How does an antibody grip a surface that mixes grease with negative charge? This site on a bacterial HigA-family addiction module antidote protein sets nonpolar side chains, which favor burial, beside acidic ones, which are costly to take out of water without a partner.

The target sequence: MQMHNPPHPGSILKEDVLPELALTVTQAAAQLGVSRVQFSRFINGRSGVTPELALRLSKWIPAPTAIMWLQMQADYDLWQAENSGHVLDVQVAHAGRP

The starting antibody Fv, with heavy and light chains: VH: EVQLQQSGAELVKPGASVKLSCKASGYGITLLVFYWVKQRPGQGPEWIGEIVAYFIETKFNEKFKSKATLTVDKSSSTAYIQLSSLTSEDSAVYYCSSSRLVEIPGVSKQYWGQGTTLTVSS VL: DVVMTQTPKFLLVSAGDRVTITCKASQSVSDKLAWYQQKPGQSPKLLIYYASNRHTGVPDRFTGSGYGTDFTFTISAVQAEDLAVYFCQQGYSLPLTFGGGTKLEIK

Predicted complex (target, then binder):
């Protein structure tokens, strides 16, 4: 079942993780091994989870797993695309003629 | 902050089934993990299992795998445990507990419901 | 399943006394051992995680130690509000298992 209006994965770090660890953006980026700019963009929803970032996140915080981070990003992106107002004129596939 | 409100006490007959609820508020249920614990008077708690709400993934204590079914209803923000084929051994207090899906051990808060008393009376 | 054997089952002490509770695991659980407090009519509350670390807000009088199979929980100077049942819990392997509990009463 598709999730209704899933949050951007980066918002979980901004709203939950950074406050719980009492970390600034700069400190968290340093622990995660990425630039402050890259991290800031992610937690503000301006960039997404890449495979490398998912692996870094799963080492930094034991749960969830890297694949779960990627799944959360895919759910967010799909919801945004479906609710963008862009109409896709694609029909169900049909067999070709020999 | 998460608050967990469990359903009220149940008195049921042997052989029946019962469904206990745990309603979450103050946080999005899809980003929670729910745990269920059985506690009989004078005994230590027993871990029944868990359900990850986002993915609907469950893990069970083998002792309870045929006894318990765990579900989540995202629209009502409620986790459920269904207990089947009830016997007097199932009489206990049942707790729901929860943590955030993204959890830092020892730092992230644990949340507990108030418990539901189940009495199976022949 | 890892069996957690907790002793003693019951303690009656005076305020200010030192209390020691032990848990023995049937196999190594590394440092993955927690201690919970459950006051009468309440749900459990986490006190100690990873054998020796106090959870946020837990008073200094509560301490834990141990590794592998033998674990100790200590209250250095018991206060009246410490009346509760205390449980250990291993988090090393599934299923997660608890000790049988220690009921602490204050004279």
């Amino acid at each position: 079942m598709q999730m209704h209006n899933p949050p951007h994965p980066g918002s979980i770090l901004k709203e939950d993780v950074l406050p719980e660890l009492a970390l600034t953006v700069t400190q968290a980026a340093a622990q995660l091994g990425v630039s402050r700019v890259q991290f800031s963009r992610f937690i503000n929803g301006r960039s997404g989870v890449t495979p490398e970032l998912a692996l870094r996140l799963s080492k930094w915080i034991p749960a969830p797993t890297a694949i779960m981070w990627l799944q959360m990003q895919a759910d967010y992106d799909l919801w945004q695309a479906e609710n963008s107002g862009h109409v896709l004129d694609v029909q169900v596939a049909h067999a070709g003629r020999p | 902050e998460v608050q967990l409100q469990q359903s009220g006490a149940e008195l049921v007959k042997p052989g029946a089934s019962v469904k206990l609820s745990c309603k979450a508020s103050g946080y999005g249920i899809t980003l929670l993990v729910f745990y269920w614990v059985k506690q009989r008077p004078g005994q230590g708690p027993e871990w029944i299992g868990e359900i990850v709400a986002y993915f609907i993934e469950t893990k069970f204590n083998e002792k309870f795998k045929s006894k318990a079914t765990l579900t989540v209803d995202k629209s009502s923000s409620t986790a459920y445990i269904q207990l089947s084929s009830l016997t007097s051994e199932d009489s206990a207090v049942y707790y729901c507990s929860s943590s955030r899906l993204v959890e830092i051990p020892g730092v992230s808060k644990q949340y507990w419901g108030q418990g539901t008393t189940l009495t199976v009376s022949s | 399943d890892v069996v957690m054997t907790q002793t003693p089952k019951f303690l009656l002490v005076s305020a200010g006394d030192r209390v020691t509770i032990t848990c023995k695991a049937s196999q190594s659980v590394s440092d993955k051992l927690a201690w919970y407090q459950q006051k009468p009519g309440q749900s459990p509350k986490l006190l100690i995680y990873y054998a020796s670390n106090r959870h946020t807000g837990v008073p200094d009088r509560f301490t834990g130690s141990g590794y592998g199979t033998d674990f100790t929980f200590t209250i250095s100077a018991v206060q009246a509000e410490d009346l509760a049942v205390y449980f250990c819990q291993q988090g090393y392997s599934l299923p997660l298992t608890f000790g049988g509990g220690t009921k602490l009463e204050i004279k």

All structures and binding outcomes here are computed predictions, never measured. Numbering runs sequentially along each chain, not by an antibody scheme.

The starting contacts come from the heavy chain's three binding loops. Antibody residues are marked heavy below, and all others belong to the target. Each round alters the incumbent, the best design so far.

In round 1, heavy Val102 rests against the target's Ile12, Ile61, Pro64 and Trp69. How does binding shift, if at all, with heavy Val102→Tyr?

Result: Predicted binding shifts sharply downward. No reliable pose emerges, possibly because this nonpolar pocket cannot fit an aromatic ring.

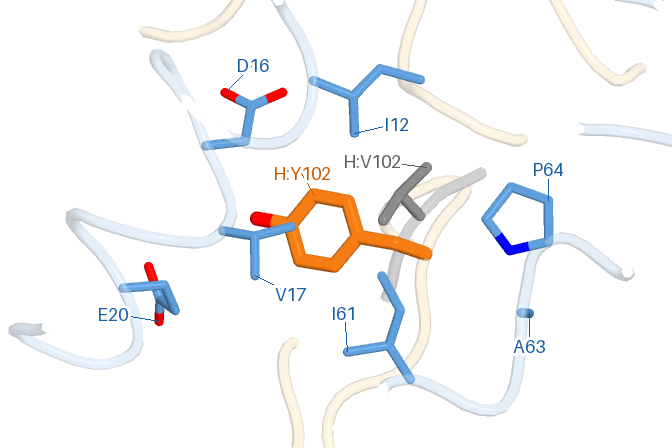
Heavy Val102→Tyr, with the old side chain gray, the new one orange, and target residues including Ile12, Ile61 and Pro64 blue. Throughout, dashed lines are the polar contacts of just the one model drawn; the text follows the consensus of the predictions, so the two can differ.

Heavy Arg100 lies against the target's Asp16 and forms salt bridges with it and Glu20. What does round 2's heavy Arg100→Lys do to affinity?

Result: It raises predicted affinity, giving a new incumbent. Lysine keeps both bridges with less packing on Asp16. Its smaller charged tip may fit better, though no added contact explains the gain.

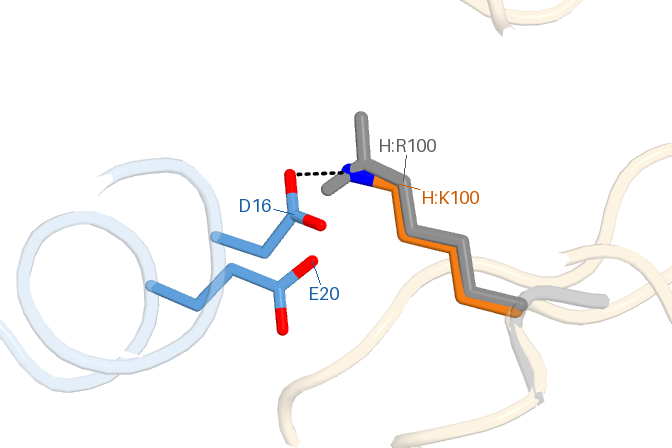
Heavy Arg100→Lys beside the target's Asp16 and Glu20.

Heavy Glu103 only grazes the target's Ile61, Pro62 and Ala63. Does heavy Glu103→His hurt binding in round 3?

Result: No, it is predicted to help, and it is kept. Histidine settles against Ala63, and their backbones share a hydrogen bond. Heavy Ile104 gains Ile61 and Pro62. A closer fit along this target loop probably outweighs the losses, which include heavy Lys100's bridge to Glu20.

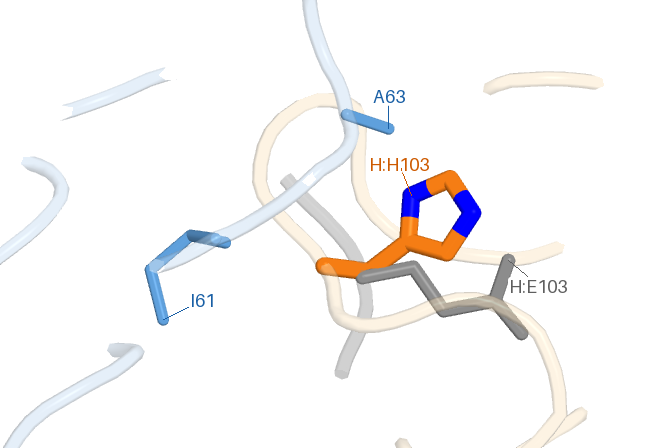
Heavy Glu103→His with the target's Ile61 and Ala63.

Round 4 pairs heavy Leu101→Gly with heavy Pro105→Tyr. The leucine brushes the target's Ala63, Pro64 and Met72, while the proline sits against Pro62 and Ala63. Does the pair hurt or help?

Result: It badly hurts predicted binding, leaving the pose uncertain. Adding glycine and removing proline could both loosen the loop, but their effects cannot be separated.

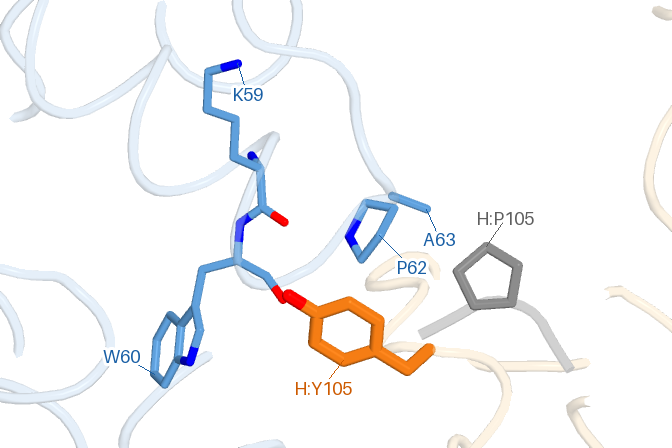
Heavy Pro105→Tyr, overlaid on the earlier pose, near the target's Trp60, Pro62 and Ala63.

Heavy His103 holds the target's Ala63 through packing and a backbone hydrogen bond. What should round 5's heavy His103→Leu mean for complex formation?

Result: Complex formation is predicted to be strongly disfavored. The hydrogen bond survives, but the Ala63 packing goes, and heavy Ile104 trades Ile61 and Pro62 for Val17. Histidine seems to seat this loop better than leucine or glutamate does.

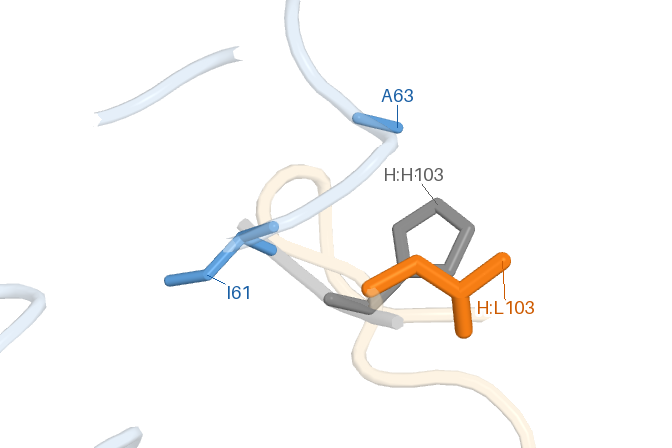
Heavy His103→Leu with the target's Ile61 and Ala63.

Heavy Tyr27 leans on the target's Asp16 and hydrogen-bonds to it. Which way, if any, does binding move with heavy Tyr27→Leu in round 6?

Result: Modelled binding falls steeply. Leucine finds no lasting contact, plausibly because it is shorter and has no hydroxyl to offer the acid.

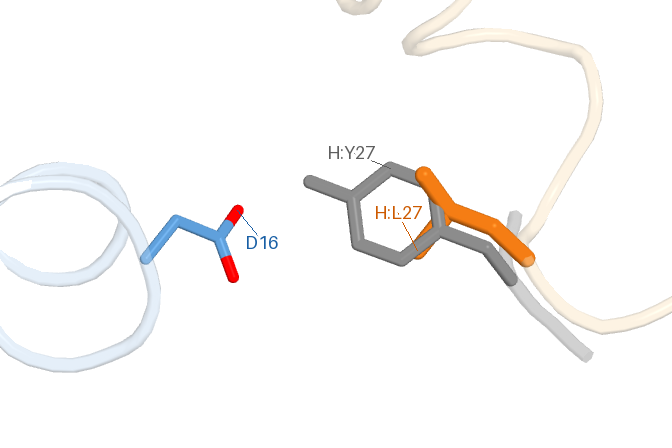
Heavy Tyr27→Leu beside the target's Asp16.

Heavy Lys109 makes a backbone hydrogen bond to the target's Glu20. What does round 7's heavy Lys109→Asn do to affinity?

Result: It lowers predicted affinity. Asparagine has no stable contact, and heavy Ile104 loses Ile61 and Pro62. Since the lost bond used the backbone, a shift in the loop may be responsible.

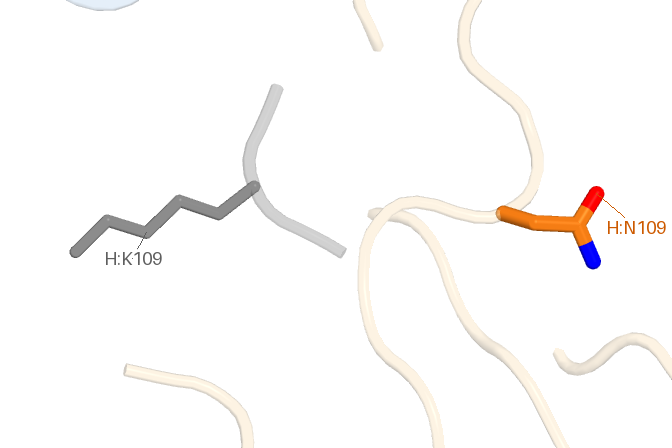
Heavy Lys109→Asn, with the old binder overlaid on the new pose and no target residue near enough to draw.

Round 8 combines heavy Val102→Ala and heavy Ser108→Thr. The valine now touches the target's Ile12, Val17, Pro64 and Trp69, while the serine skims Glu20. Do these changes hurt binding?

Result: No, predicted binding improves, and both join the incumbent. Alanine makes only light contact, but threonine and heavy Lys109 press against Glu20, and heavy Leu101 gains Met72. Less bulk in the pocket may let the loop settle, or threonine's extra methyl may help; neither change is tested alone.

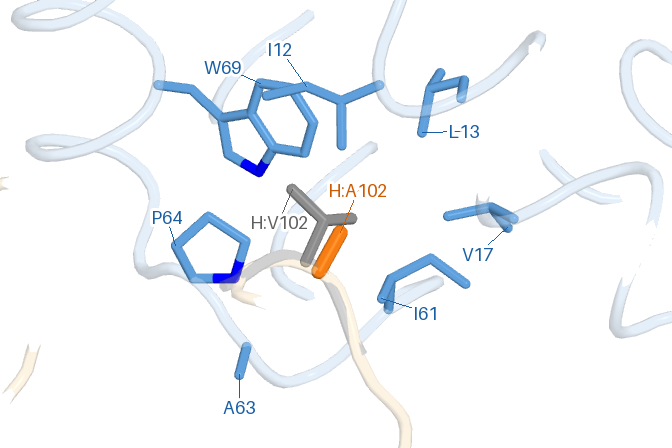
Heavy Val102→Ala among target residues including Ile12, Val17, Pro64 and Trp69.

Heavy Tyr54 nestles against the target's Met3, Met72 and Asp75, hydrogen-bonding to the aspartate. Does round 9's heavy Tyr54→Leu hurt or help?

Result: It severely hurts computed binding, and no dependable pose is found. Nonpolar character alone apparently cannot replace the ring and hydroxyl.

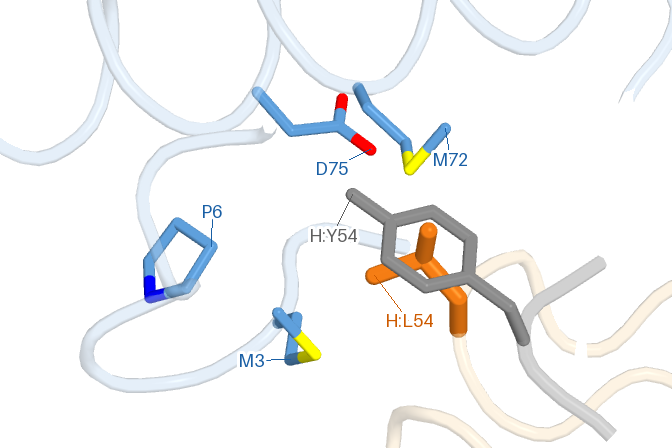
Heavy Tyr54→Leu with the target's Met3, Pro6, Met72 and Asp75.

Round 10 brings heavy Ile104→Thr and heavy Thr108→Asp. The isoleucine covers the target's Leu21, Ile61 and Pro62, and the outgoing threonine meets Glu20. How should complex formation respond?

Result: It is predicted to be disfavored. Heavy Thr104 keeps Leu21 and hydrogen-bonds to Glu20 but gives up Ile61 and Pro62, while heavy Asp108 has no steady partner. Lost nonpolar contact and repulsion from Glu20 could both contribute.

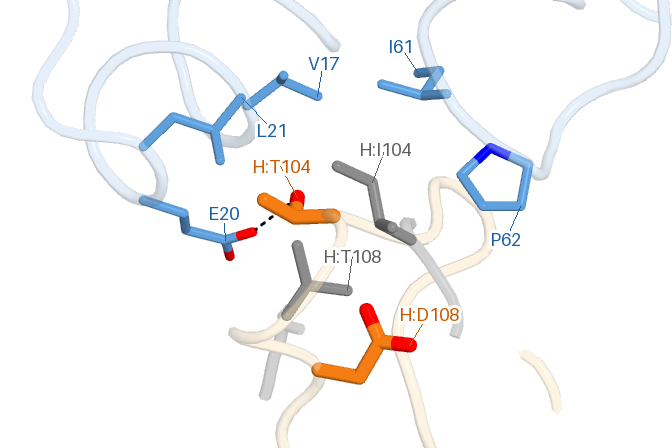
Heavy Ile104→Thr and Thr108→Asp near the target's Glu20, Leu21, Ile61 and Pro62.

Heavy Leu101 now rests on the target's Pro64 and Met72. How does binding shift with round 11's heavy Leu101→Glu?

Result: Predicted binding drops a long way, with no trustworthy pose. Burying a charge against two nonpolar residues is the likely cost.

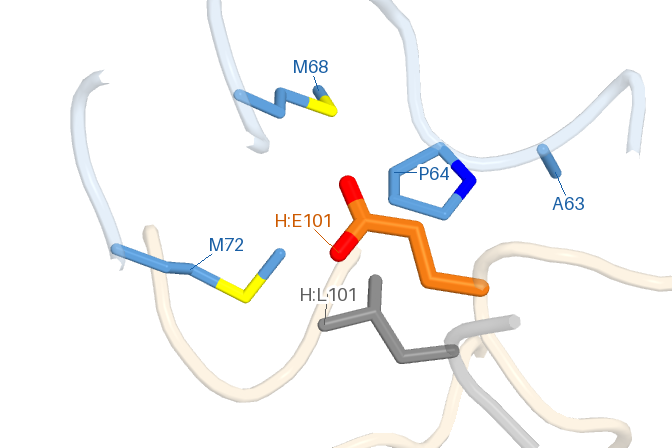
Heavy Leu101→Glu, overlaid on the earlier pose, near the target's Pro64, Met68 and Met72.

Heavy Lys100 touches the target's Asp16 and forms a salt bridge with it, while heavy Ala102 sits loosely by Ile12, Pro64 and their neighbors. What do heavy Lys100→His and heavy Ala102→Met do to affinity in round 12?

Result: They greatly lower predicted affinity. Methionine reaches Ile12, Pro64 and Trp69, but histidine holds no steady contact, and heavy Tyr27 also releases Asp16. Leaving that acid unpartnered may be the problem, though methionine's bulk could share the blame.

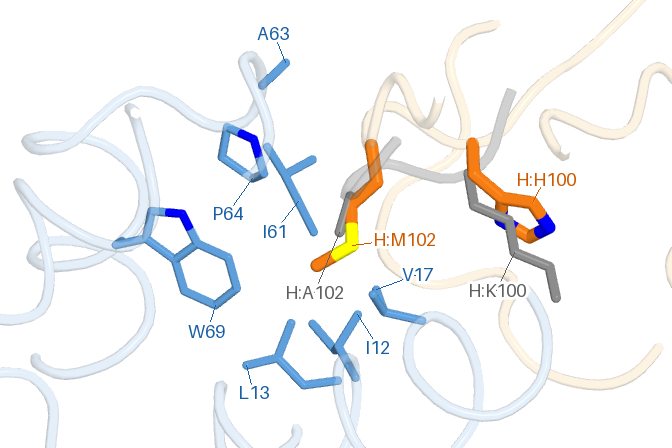
Heavy Ala102→Met and Lys100→His, with target residues including Ile12, Pro64 and Trp69.

Round 13 couples heavy Lys100→His with heavy Ile104→Met. The lysine pairs with the target's Asp16, and the isoleucine spans Leu21, Ile61 and Pro62. Does this combination hurt binding?

Result: Yes, predicted binding suffers greatly. Histidine merely brushes Asp16 and Glu20, and methionine misses Pro62. Both rounds with this mostly uncharged histidine lose the salt bridge, which suggests a common cause without isolating it.

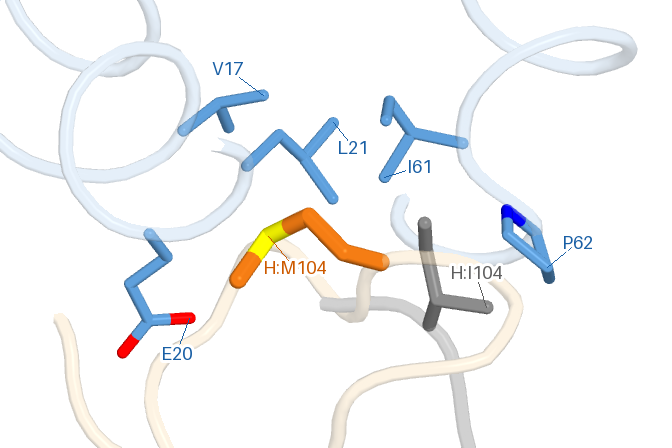
Heavy Ile104→Met near the target's Leu21, Ile61 and Pro62.

Round 14 returns to the tyrosine that contacts the target's Met3, Met72 and Asp75. Does heavy Tyr54→Lys hurt or help?

Result: It hurts predicted binding by a wide margin. Lysine keeps Met72 and forms a salt bridge with Asp75, but loses Met3. A charge pair seems a poor substitute for the ring's broad surface.

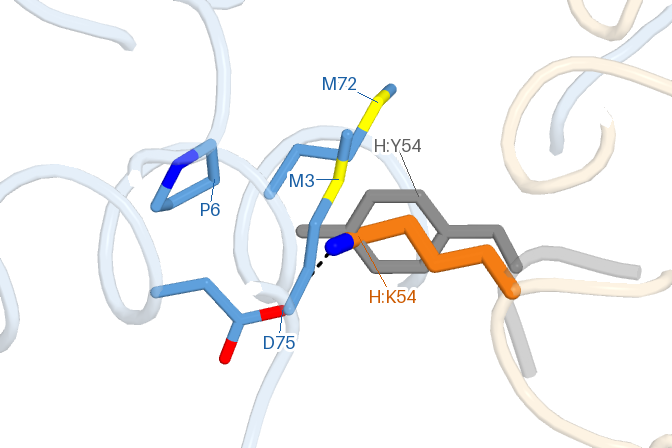
Heavy Tyr54→Lys with the target's Met3, Pro6, Met72 and Asp75.

Round 15 replaces that same tyrosine, with its two methionine contacts and its bond to the target's Asp75. What is the outlook for complex formation with heavy Tyr54→Asp?

Result: It is predicted to be strongly disfavored, and the pose is unresolved. Aspartate lacks the ring and probably repels Asp75.

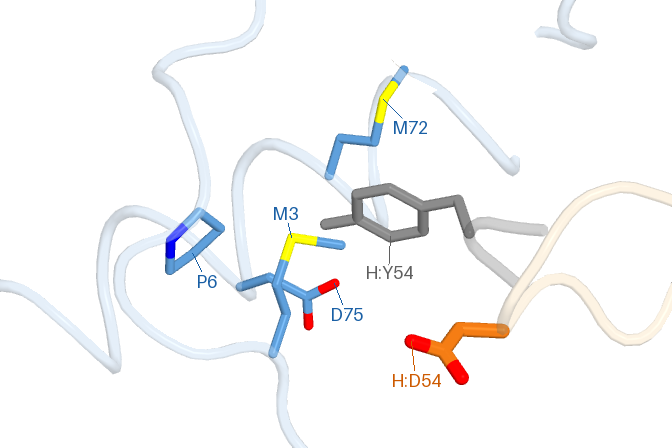
Heavy Tyr54→Asp, overlaid on the earlier pose, near the target's Met3, Met72 and Asp75.

Heavy Ile104 lies across the target's Leu21, Ile61 and Pro62. How does binding move with heavy Ile104→Ala in round 16?

Result: Expected binding moves sharply downward. Alanine retains only Leu21, and heavy His103 loses its hold on Ala63. The larger side chain may brace its neighbor as well as covering nonpolar surface.

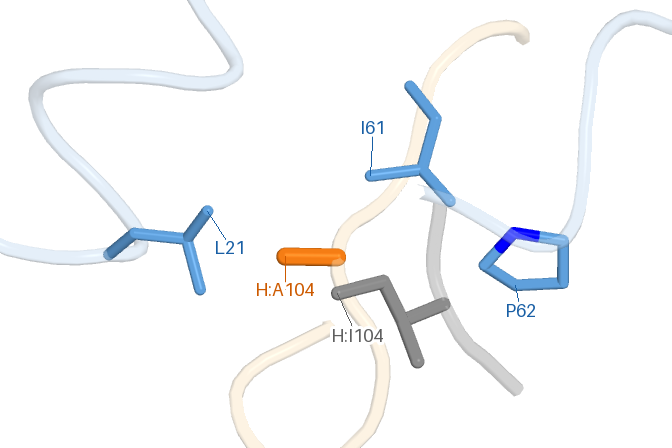
Heavy Ile104→Ala with the target's Leu21, Ile61 and Pro62.

The best design overall is the incumbent from round 8, carrying heavy Arg100→Lys, Val102→Ala, Glu103→His and Ser108→Thr. It is predicted to bind far better than the starting antibody, and its interface is modelled with confidence.

Its sequence: VH: EVQLQQSGAELVKPGASVKLSCKASGYGITLLVFYWVKQRPGQGPEWIGEIVAYFIETKFNEKFKSKATLTVDKSSSTAYIQLSSLTSEDSAVYYCSSSKLAHIPGVTKQYWGQGTTLTVSS VL: DVVMTQTPKFLLVSAGDRVTITCKASQSVSDKLAWYQQKPGQSPKLLIYYASNRHTGVPDRFTGSGYGTDFTFTISAVQAEDLAVYFCQQGYSLPLTFGGGTKLEIK

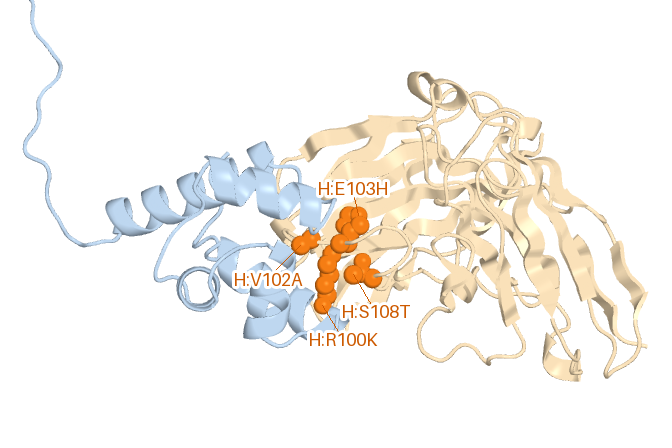
The whole final complex, with the target pale blue, the binder pale orange, and side chains that differ from the start as orange spheres.

So what does this target want? At its acids, the predictions favor specific partners: tyrosine at heavy 27 and lysine at heavy 100 for Asp16, and threonine at heavy 108 with lysine at heavy 109 for Glu20. Tyrosine at heavy 54 serves Asp75 while also covering Met3 and Met72.

Along the nonpolar surface, they favor leucine at heavy 101, isoleucine at heavy 104, and histidine at heavy 103, lying backbone to backbone with Ala63. Heavy 102 appears to suit a small side chain, although the support for alanine there and threonine at heavy 108 is shared.

The predictions argue against bulk at heavy 102, acids at heavy 54 or 101, and replacing either contact tyrosine. Paired changes also cast doubt on histidine at heavy 100, an acid at heavy 108, and a looser third loop. An extra salt bridge or hydrogen bond is not enough when the surrounding packing is lost.